# Redesigning a minibinder for DNA polymerase sliding clamp 2

The target is DNA polymerase sliding clamp 2 from Sulfolobus acidocaldarius.

Target sequence: MKVKVVDALGFSYIFKTLSQYVSEATLLFGNDGFKVKGMDPSKVVYIDIFVPKDYFEEYNLENEMKIGVSLKDVNEVIKNVSKEDILYLELEKDKIMFTLDGEYLRTFSLPVLSPDEVETPSINLEFPFRANILTSTFGDLLDEFDQIGGDSIRFKAQNGKLYLSVMGDMGESIVELSLENGGLLESTGTDAESLYGLEHVSNTTKMRRPSDTLEIAFGSQLPLKLRYNLPKGGYADFYIAPRSE

Starting binder: MTEEEEDRKVKILSFTGWELMQLKKRLRRGEVSKEEARRELERLERAEDLTEDDRKIIEMVKRLL

The predicted pose of the binder on its target:
């Protein structure tokens, strides 16, 4: 296996984001592209990521393969990746080699871990409400909510508008997102309301670096689905279990 | 205590609890056979970190079987 990623910085945020939920990951290099699945230890967040082969400048496989990696180790390699860097990944026997080609050529060898199967929750769902939003808008909002605090974020769809709210020390803070105020790019479906862990939603927003738009889908007492769109039809999907009140 | 009141006394914090409650709802609505529900319940009962609330939902499902 040998792959070349021109946007090393953008691609690196996939690992940075994933590491907030899991300590190890199984990387699947398939004939149609790169795939990663994850489930955090508390089983609150399920992650499903796909980067199609057309995203890569080079995508050379002899066979489909699964490679286990420590995300702590990967993050040490990628912590200083810059916008000018190009990333090469190569598998050699029992090591995965990260090569960063920028101002300097840097090569890091990481041990290959045993692959693991991630149990998928029963999430073949129809969501009553869907909306599209800029990742920058969503990220800025979640950054603000993180400063206010609280354990949970409420998603409420009403009359095609999306209300996000948190309970801080001084009371409730609510933001309205709509087609009219430019907060939403698209909005379809029916009214719904559900509660989710604020930290879990906020941790997804690092994906604003490789992704420009995000689909939000949810329903009353259903998981929250966040689909960060990636180039060439790729995606990073986050499913977050609902909280009861 | 009604079933609705009993449902409100359990907390859902994870996919395990959520899946258990969805199974209960599907059984009540006739959307899943009792045989399939038993298999699904057996899978969910194997979770290593079942909460006390998860176990309450498991008992609710068993009463419908």
């Amino acid at each position: 296996m040998k792959v070349k990623v021109v946007d090393a910085l953008g691609f690196s945020y996939i690992f940075k984001t994933l590491s907030q939920y899991v300590s190890e990951a199984t990387l699947l290099f398939g004939n149609d592209g790169f795939k990663v699945k994850g489930m955090d230890p508390s089983k609150v967040v399920y992650i499903d990521i796909f980067v199609p082969k057309d995203y890569f400048e080079e995508y050379n496989l002899e066979n489909e393969m699964k490679i286990g990696v420590s995300l702590k180790d990967v993050n040490e390699v990628i912590k200083n990746v810059s916008k000018e860097d190009i990333l090469y990944l190569e598998l050699e026997k029992d090591k995965i080699m990260f090569t960063l080609d920028g101002e300097y050529l840097r090569t890091f060898s990481l041990p290959v871990l045993s692959p693991d199967e991630v149990e998928t929750p029963s999430i073949n769902l129809e969501f009553p409400f869907r909306a599209n939003i800029l990742t920058s808008t969503f990220g800025d909002l979640l950054d603000e909510f993180d400063q206010i605090g609280g354990d949970s974020i409420r998603f409420k769809a009403q009359n095609g508008k999306l209300y996000l709210s948190v309970m801080g020390d001084m009371g409730e803070s609510i933001v309205e997102l709509s087609l009219e105020n430019g907060g939403l790019l698209e909005s379809t479906g029916t009214d719904a309301e559900s509660l989710y862990g604020l930290e879990h939603v906020s941790n997804t927003t690092k994906m604003r670096r490789p992704s420009d738009t995000l689909e939000i889908a949810f329903g009353s007492q259903l998981p929250l689905k966040l689909r960060y769109n990636l180039p060439k039809g790729g995606y990073a999907d986050f499913y977050i279990a609902p909280r009861s009140e | 205590m009604t079933e609705e009141e009993e449902d409100r006394k359990v907390k859902i914090l994870s996919f395990t609890g959520w899946e258990l409650m969805q199974l209960k709802k599907r059984l009540r609505r006739g959307e899943v056979s009792k045989e399939e529900a038993r298999r699904e319940l057996e899978r969910l009962e194997r979770a290593e970190d079942l909460t006390e609330d998860d176990r309450k939902i498991i008992e609710m499902v068993k009463r419908l079987l």

Every structure and outcome here comes from computer prediction, not from an assay.

## Step 1

Problem. The binder's Phe15, in helix 2, nestles among target Met39, Val44, Val45, Tyr46, Pro121, Pro223, Tyr239, Ile240 and Ala241, and shares a backbone hydrogen bond with target Lys43. Could tryptophan in place of Phe15 cost the binder some grip?

Solution. Yes, the predicted grip loosens, so the starting binder remains the parent sequence, the best so far. No reliable binding mode emerges; the larger ring may fit this hydrophobic pocket poorly.

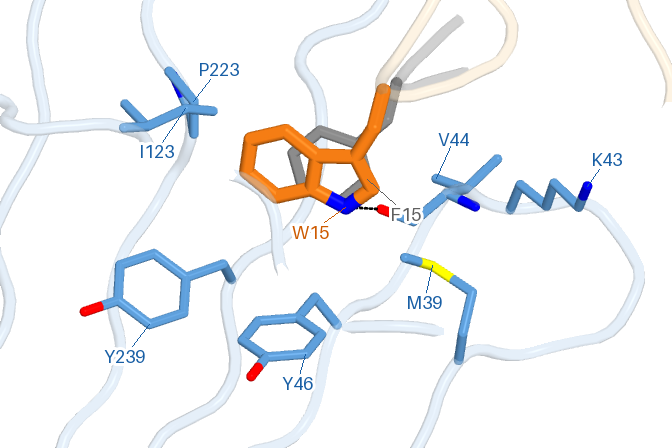
Tryptophan (orange) in place of Phe15 (gray), with target residues in blue, including Met39, Tyr46 and Tyr239. Only one of the repeated predictions is pictured each time, with dashes for its possible hydrogen bonds; the text counts only contacts that most of the models share.

## Step 2

Problem. A variant has tyrosine in place of the pocket residue Phe15, tryptophan in place of Glu19 and asparagine in place of Arg43. Glu19 contacts target Pro121 and Ser122; Arg43 forms a salt bridge with target Glu119. Does it bind more tightly than the parent sequence?

Solution. No, it is predicted to bind less tightly, and its placement is uncertain. A buried hydroxyl or lost polar contacts could contribute.

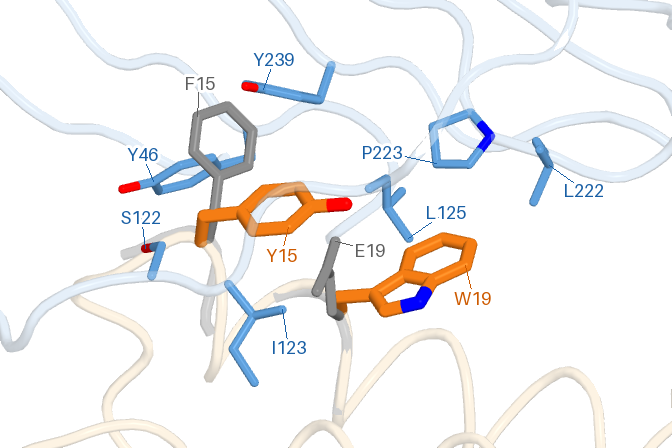
Tyrosine in place of Phe15 and tryptophan in place of Glu19, old binder overlaid on the new pose, near target Tyr46, Ser122 and Pro223.

## Step 3

Problem. Suppose the binder takes glutamine in place of Ile12, leucine in place of Phe15 and serine in place of Lys25. Ile12's backbone hydrogen-bonds to target Ser244, and Lys25 to target Gln221. What happens to binding?

Solution. It is expected to weaken, with no dependable pose. Leucine may underfill Phe15's pocket, though the replacements cannot be judged separately.

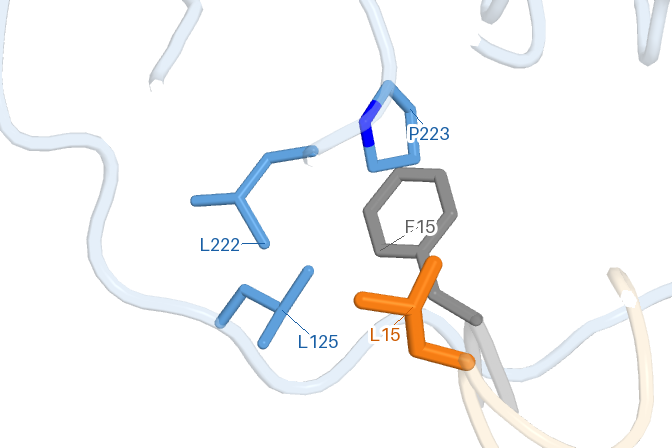
Leucine in place of Phe15, old binder overlaid on the new pose, near target Leu125, Leu222 and Pro223.

## Step 4

Problem. The binder's loop residues Leu13 and Ser14 graze target Val44 and nearby residues. Consider valine in place of each, plus lysine in place of the salt-bridging Arg43. Is this a gain, a loss or neutral?

Solution. A predicted loss, leaving the binder's position unresolved. Adjacent branched side chains might strain the loop leading to its Phe15.

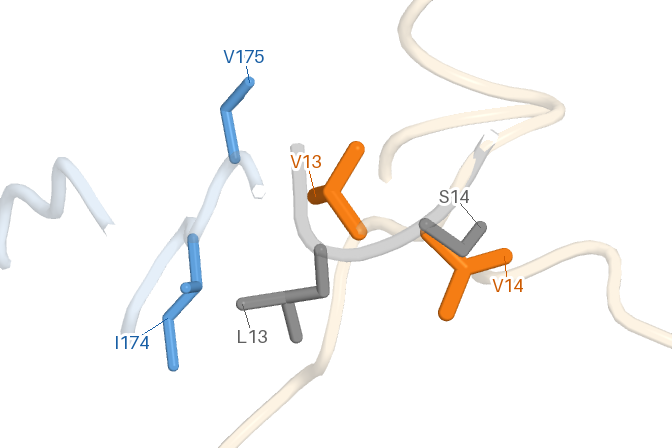
Valines in place of Leu13 and Ser14, old binder overlaid on the new pose, near target Ile174 and Val175.

## Step 5

Problem. The binder's Lys25, in helix 2, hydrogen-bonds to target Gln221. Does threonine in place of Lys25 help or hurt?

Solution. Neither, as modelled, and the parent sequence stays. Threonine makes no lasting contact, while binder Lys11, Ile12 and Glu19 gain packing against target Glu245, Ser244 and Ser122, respectively. The hydrogen bond seems dispensable.

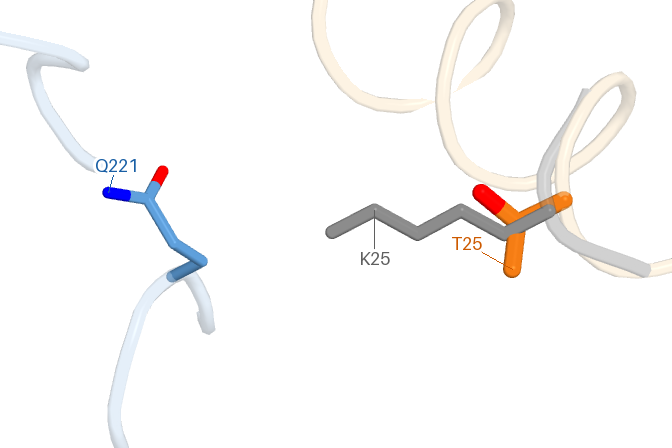
Threonine in place of Lys25, beside target Gln221.

## Step 6

Problem. The binder's Ser14 brushes target Ser42, Lys43, Val44 and Ala241; its Glu42 and Glu48 have no regular target partners. Could arginine in place of both Ser14 and Glu42, with serine in place of Glu48, cost some grip?

Solution. Yes, the predicted grip loosens slightly. Without a trustworthy pose, contacts cannot show which replacement is responsible.

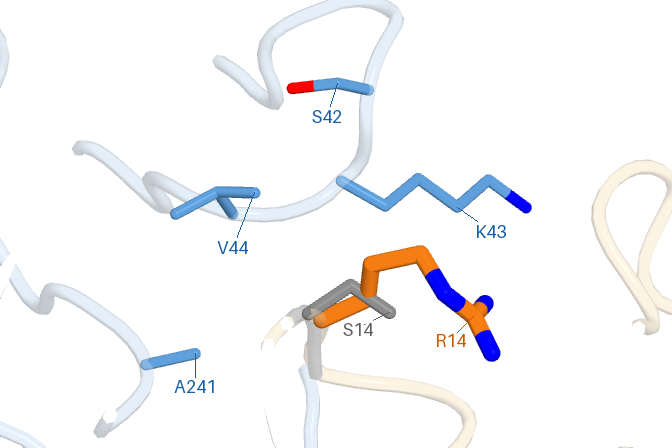
Arginine in place of Ser14, with target Ser42, Lys43, Val44 and Ala241.

## Step 7

Problem. The binder's Lys9, in helix 1, makes no sustained target contact. With serine in place of Lys9, is binding tighter than for the parent sequence?

Solution. Yes, slightly tighter in the prediction, and this becomes the parent sequence. Serine does not engage the target either, so contacts leave the gain unexplained.

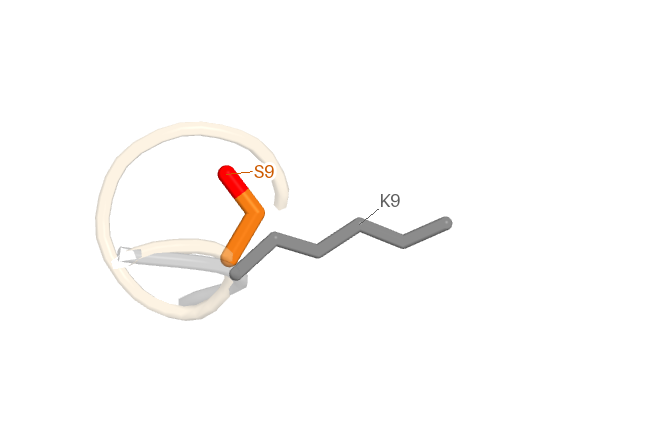
Serine in place of Lys9, with no target residue close enough to draw.

## Step 8

Problem. The binder's Thr16, in helix 2, just reaches target Lys43. Suppose tryptophan stands in place of Thr16. What happens to binding?

Solution. Little change is predicted, and the replacement is not kept. Tryptophan rests against target Lys43 and Glu119, but binder Glu19 stops packing against target Pro121, perhaps cancelling the benefit.

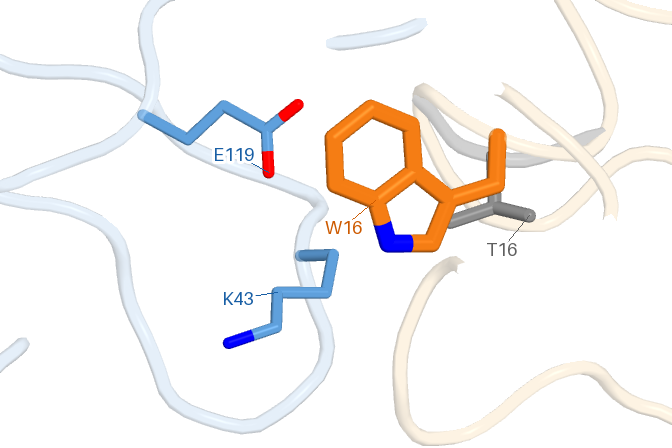
Tryptophan in place of Thr16, with target Lys43 and Glu119.

## Step 9

Problem. Label methionine in place of Phe15, the binder's pocket residue, as gain, loss or neutral.

Solution. A large computed loss, with no credible pose. Methionine is hydrophobic, but its flexible chain probably cannot reproduce a flat ring's packing.

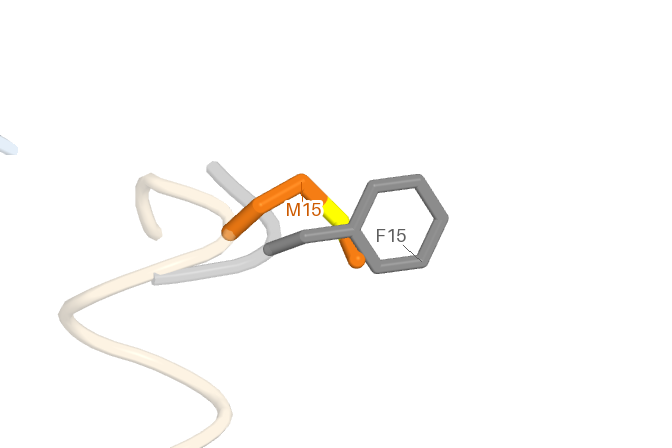
Methionine in place of Phe15, old binder overlaid on the new pose, with no target residue close enough to draw.

## Step 10

Problem. The binder's Leu13 lightly touches target Val44 and Arg243. Does alanine in place of Leu13 help or hurt?

Solution. It helps predicted binding and joins the parent sequence. Alanine keeps those light contacts and also grazes target Ala241 and Pro242, suggesting that the loop settles closer without leucine.

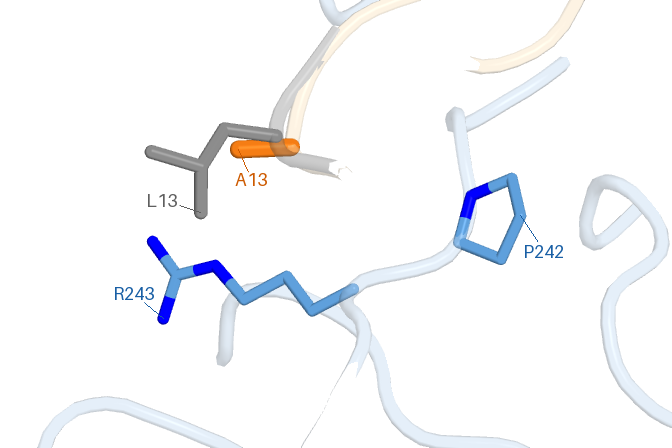
Alanine in place of Leu13, with target Pro242 and Arg243.

## Step 11

Problem. The binder takes phenylalanine in place of Ile12, tyrosine in place of Phe15 and lysine in place of Arg26. The originals respectively bond to target Ser244, fill the pocket and make no persistent contact. Could this cost some grip?

Solution. Yes, the modelled grip loosens greatly, and no pose is convincing. Tyrosine's hydroxyl may suit the nonpolar pocket badly, but again it is not tested alone.

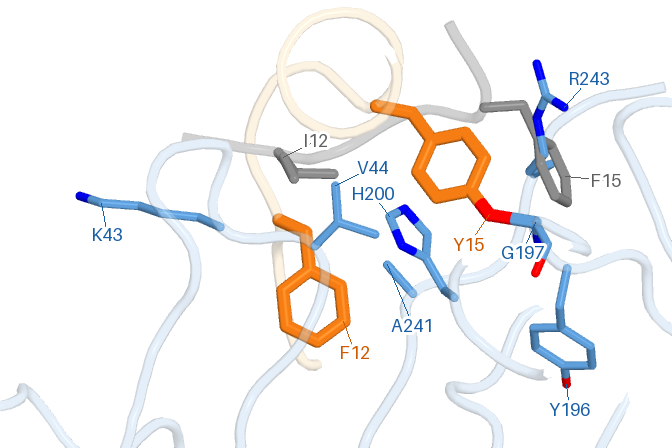
Tyrosine in place of Phe15 and phenylalanine in place of Ile12, old binder overlaid on the new pose, near target Val44, Tyr196 and His200.

## Step 12

Problem. The binder's Ser14 skims target Ser42, Lys43, Val44 and Ala241. Does glutamine in place of Ser14 give tighter binding than the parent sequence?

Solution. No, predicted binding is far weaker. The binder cannot be placed reliably, and serine's faint contacts do not explain so large a loss.

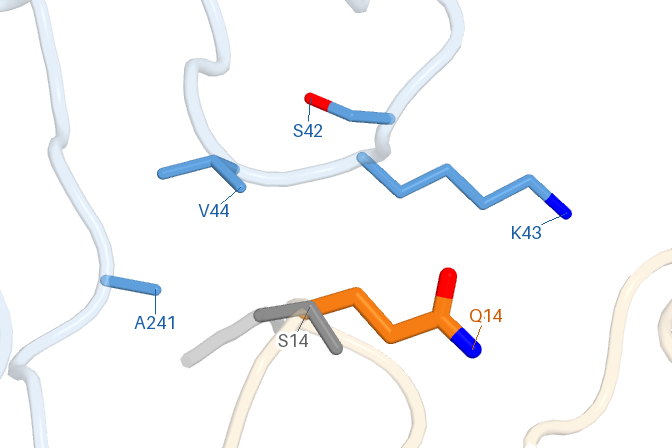
Glutamine in place of Ser14, with target Ser42, Lys43, Val44 and Ala241.

## Step 13

Problem. Suppose the binder has aspartate in place of Ala13, arginine in place of Ser14 and glutamate in place of Asp54. Both loop residues graze target Val44 and Ala241; Asp54, in helix 4, has no stable target contact. What happens to binding?

Solution. It is predicted to improve, and all three replacements enter the parent sequence. Arg14 packs against target Lys43 and Val44, Asp13 retains alanine's light contacts, and Glu54 stays unengaged. Arginine's packing may help, as may aspartate's charge near target Arg243. Neither is isolated, and Arg14 accompanies a slight loss in step 6, so context seems to matter.

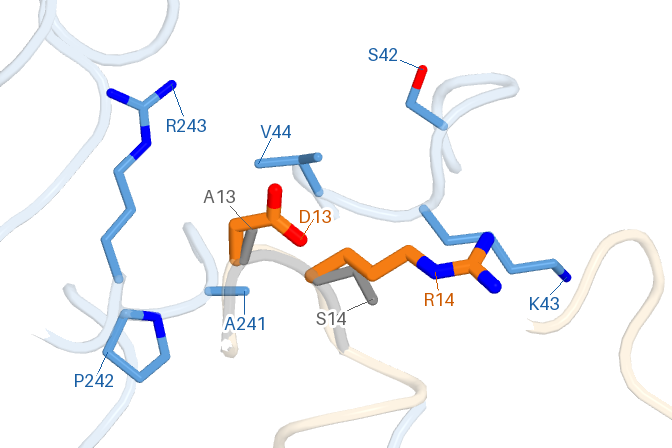
Arginine in place of Ser14 and aspartate in place of Ala13, with target residues including Lys43, Val44 and Arg243.

## Step 14

Problem. Consider histidine in place of the lightly touching Asp13, threonine in place of Arg14, which leans on target Lys43 and Val44, and tryptophan in place of Phe15 in the pocket. Gain, loss or neutral?

Solution. A predicted loss. Binder His13 and Thr14 touch only lightly. Trp15 enters the pocket and adds hydrogen bonds to the backbone of target Val44 and Tyr239, but loses packing with Val45, Tyr46 and Ile240. The new bonds may not repay the lost packing.

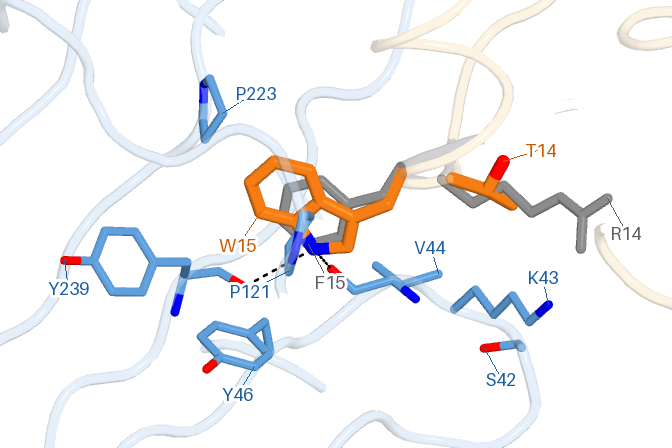
Tryptophan in place of Phe15 and threonine in place of Arg14, with target residues including Lys43, Val44, Tyr46 and Tyr239.

## Step 15

Problem. The binder's loop residue Val10 brushes target Ser244. Does leucine in place of Val10 help or hurt?

Solution. It hurts slightly in the prediction and is dropped. Leucine's backbone gains a hydrogen bond to target Ser244, which does not explain the decline.

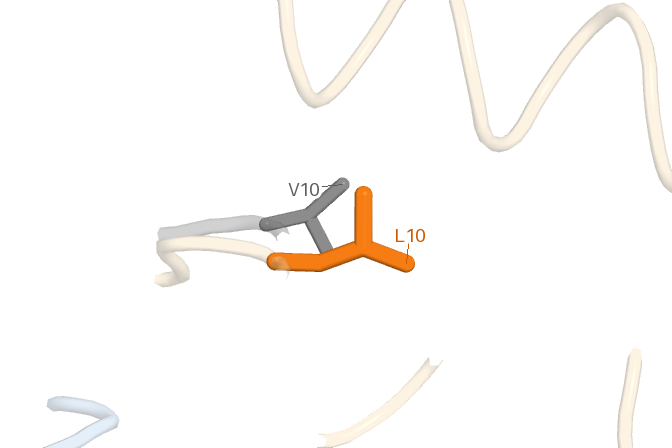
Leucine in place of Val10, with no target residue close enough to draw.

## What the predictions favor

The best design comes from step 13: MTEEEEDRSVKIDRFTGWELMQLKKRLRRGEVSKEEARRELERLERAEDLTEDERKIIEMVKRLL

It carries serine in place of Lys9, aspartate in place of Leu13, arginine in place of Ser14 and glutamate in place of Asp54. Its predicted binding is far better than the starting binder's, with moderate confidence in the interface.

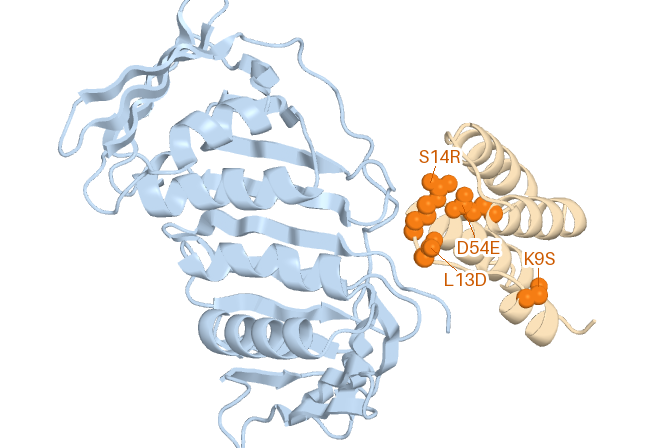
The final complex, with the target pale blue, the binder pale orange and side chains that differ from the start as orange spheres.

Above all, the predictions favor phenylalanine at binder position 15, filling the target's hydrophobic pocket. Around it, binder Trp18 lays a large ring against target Leu125, Leu222, Pro223 and Pro242. Binder Glu19 hydrogen-bonds to target Ser122, binder Arg43 pairs with target Glu119, and binder Ile12's backbone holds target Ser244. None of these four is varied alone, so their roles rest on modelled contacts.

In the binder's loop, the predictions favor alanine over leucine at 13, and better still Asp13 with Arg14, tested alongside Glu54. Extra bulk at 16 and the hydrogen bond from 25 seem to offer little. The predictions argue against glutamine at 14, mildly against leucine at 10, and against methionine or tryptophan at 15, where tyrosine and leucine also appear only in losing combinations.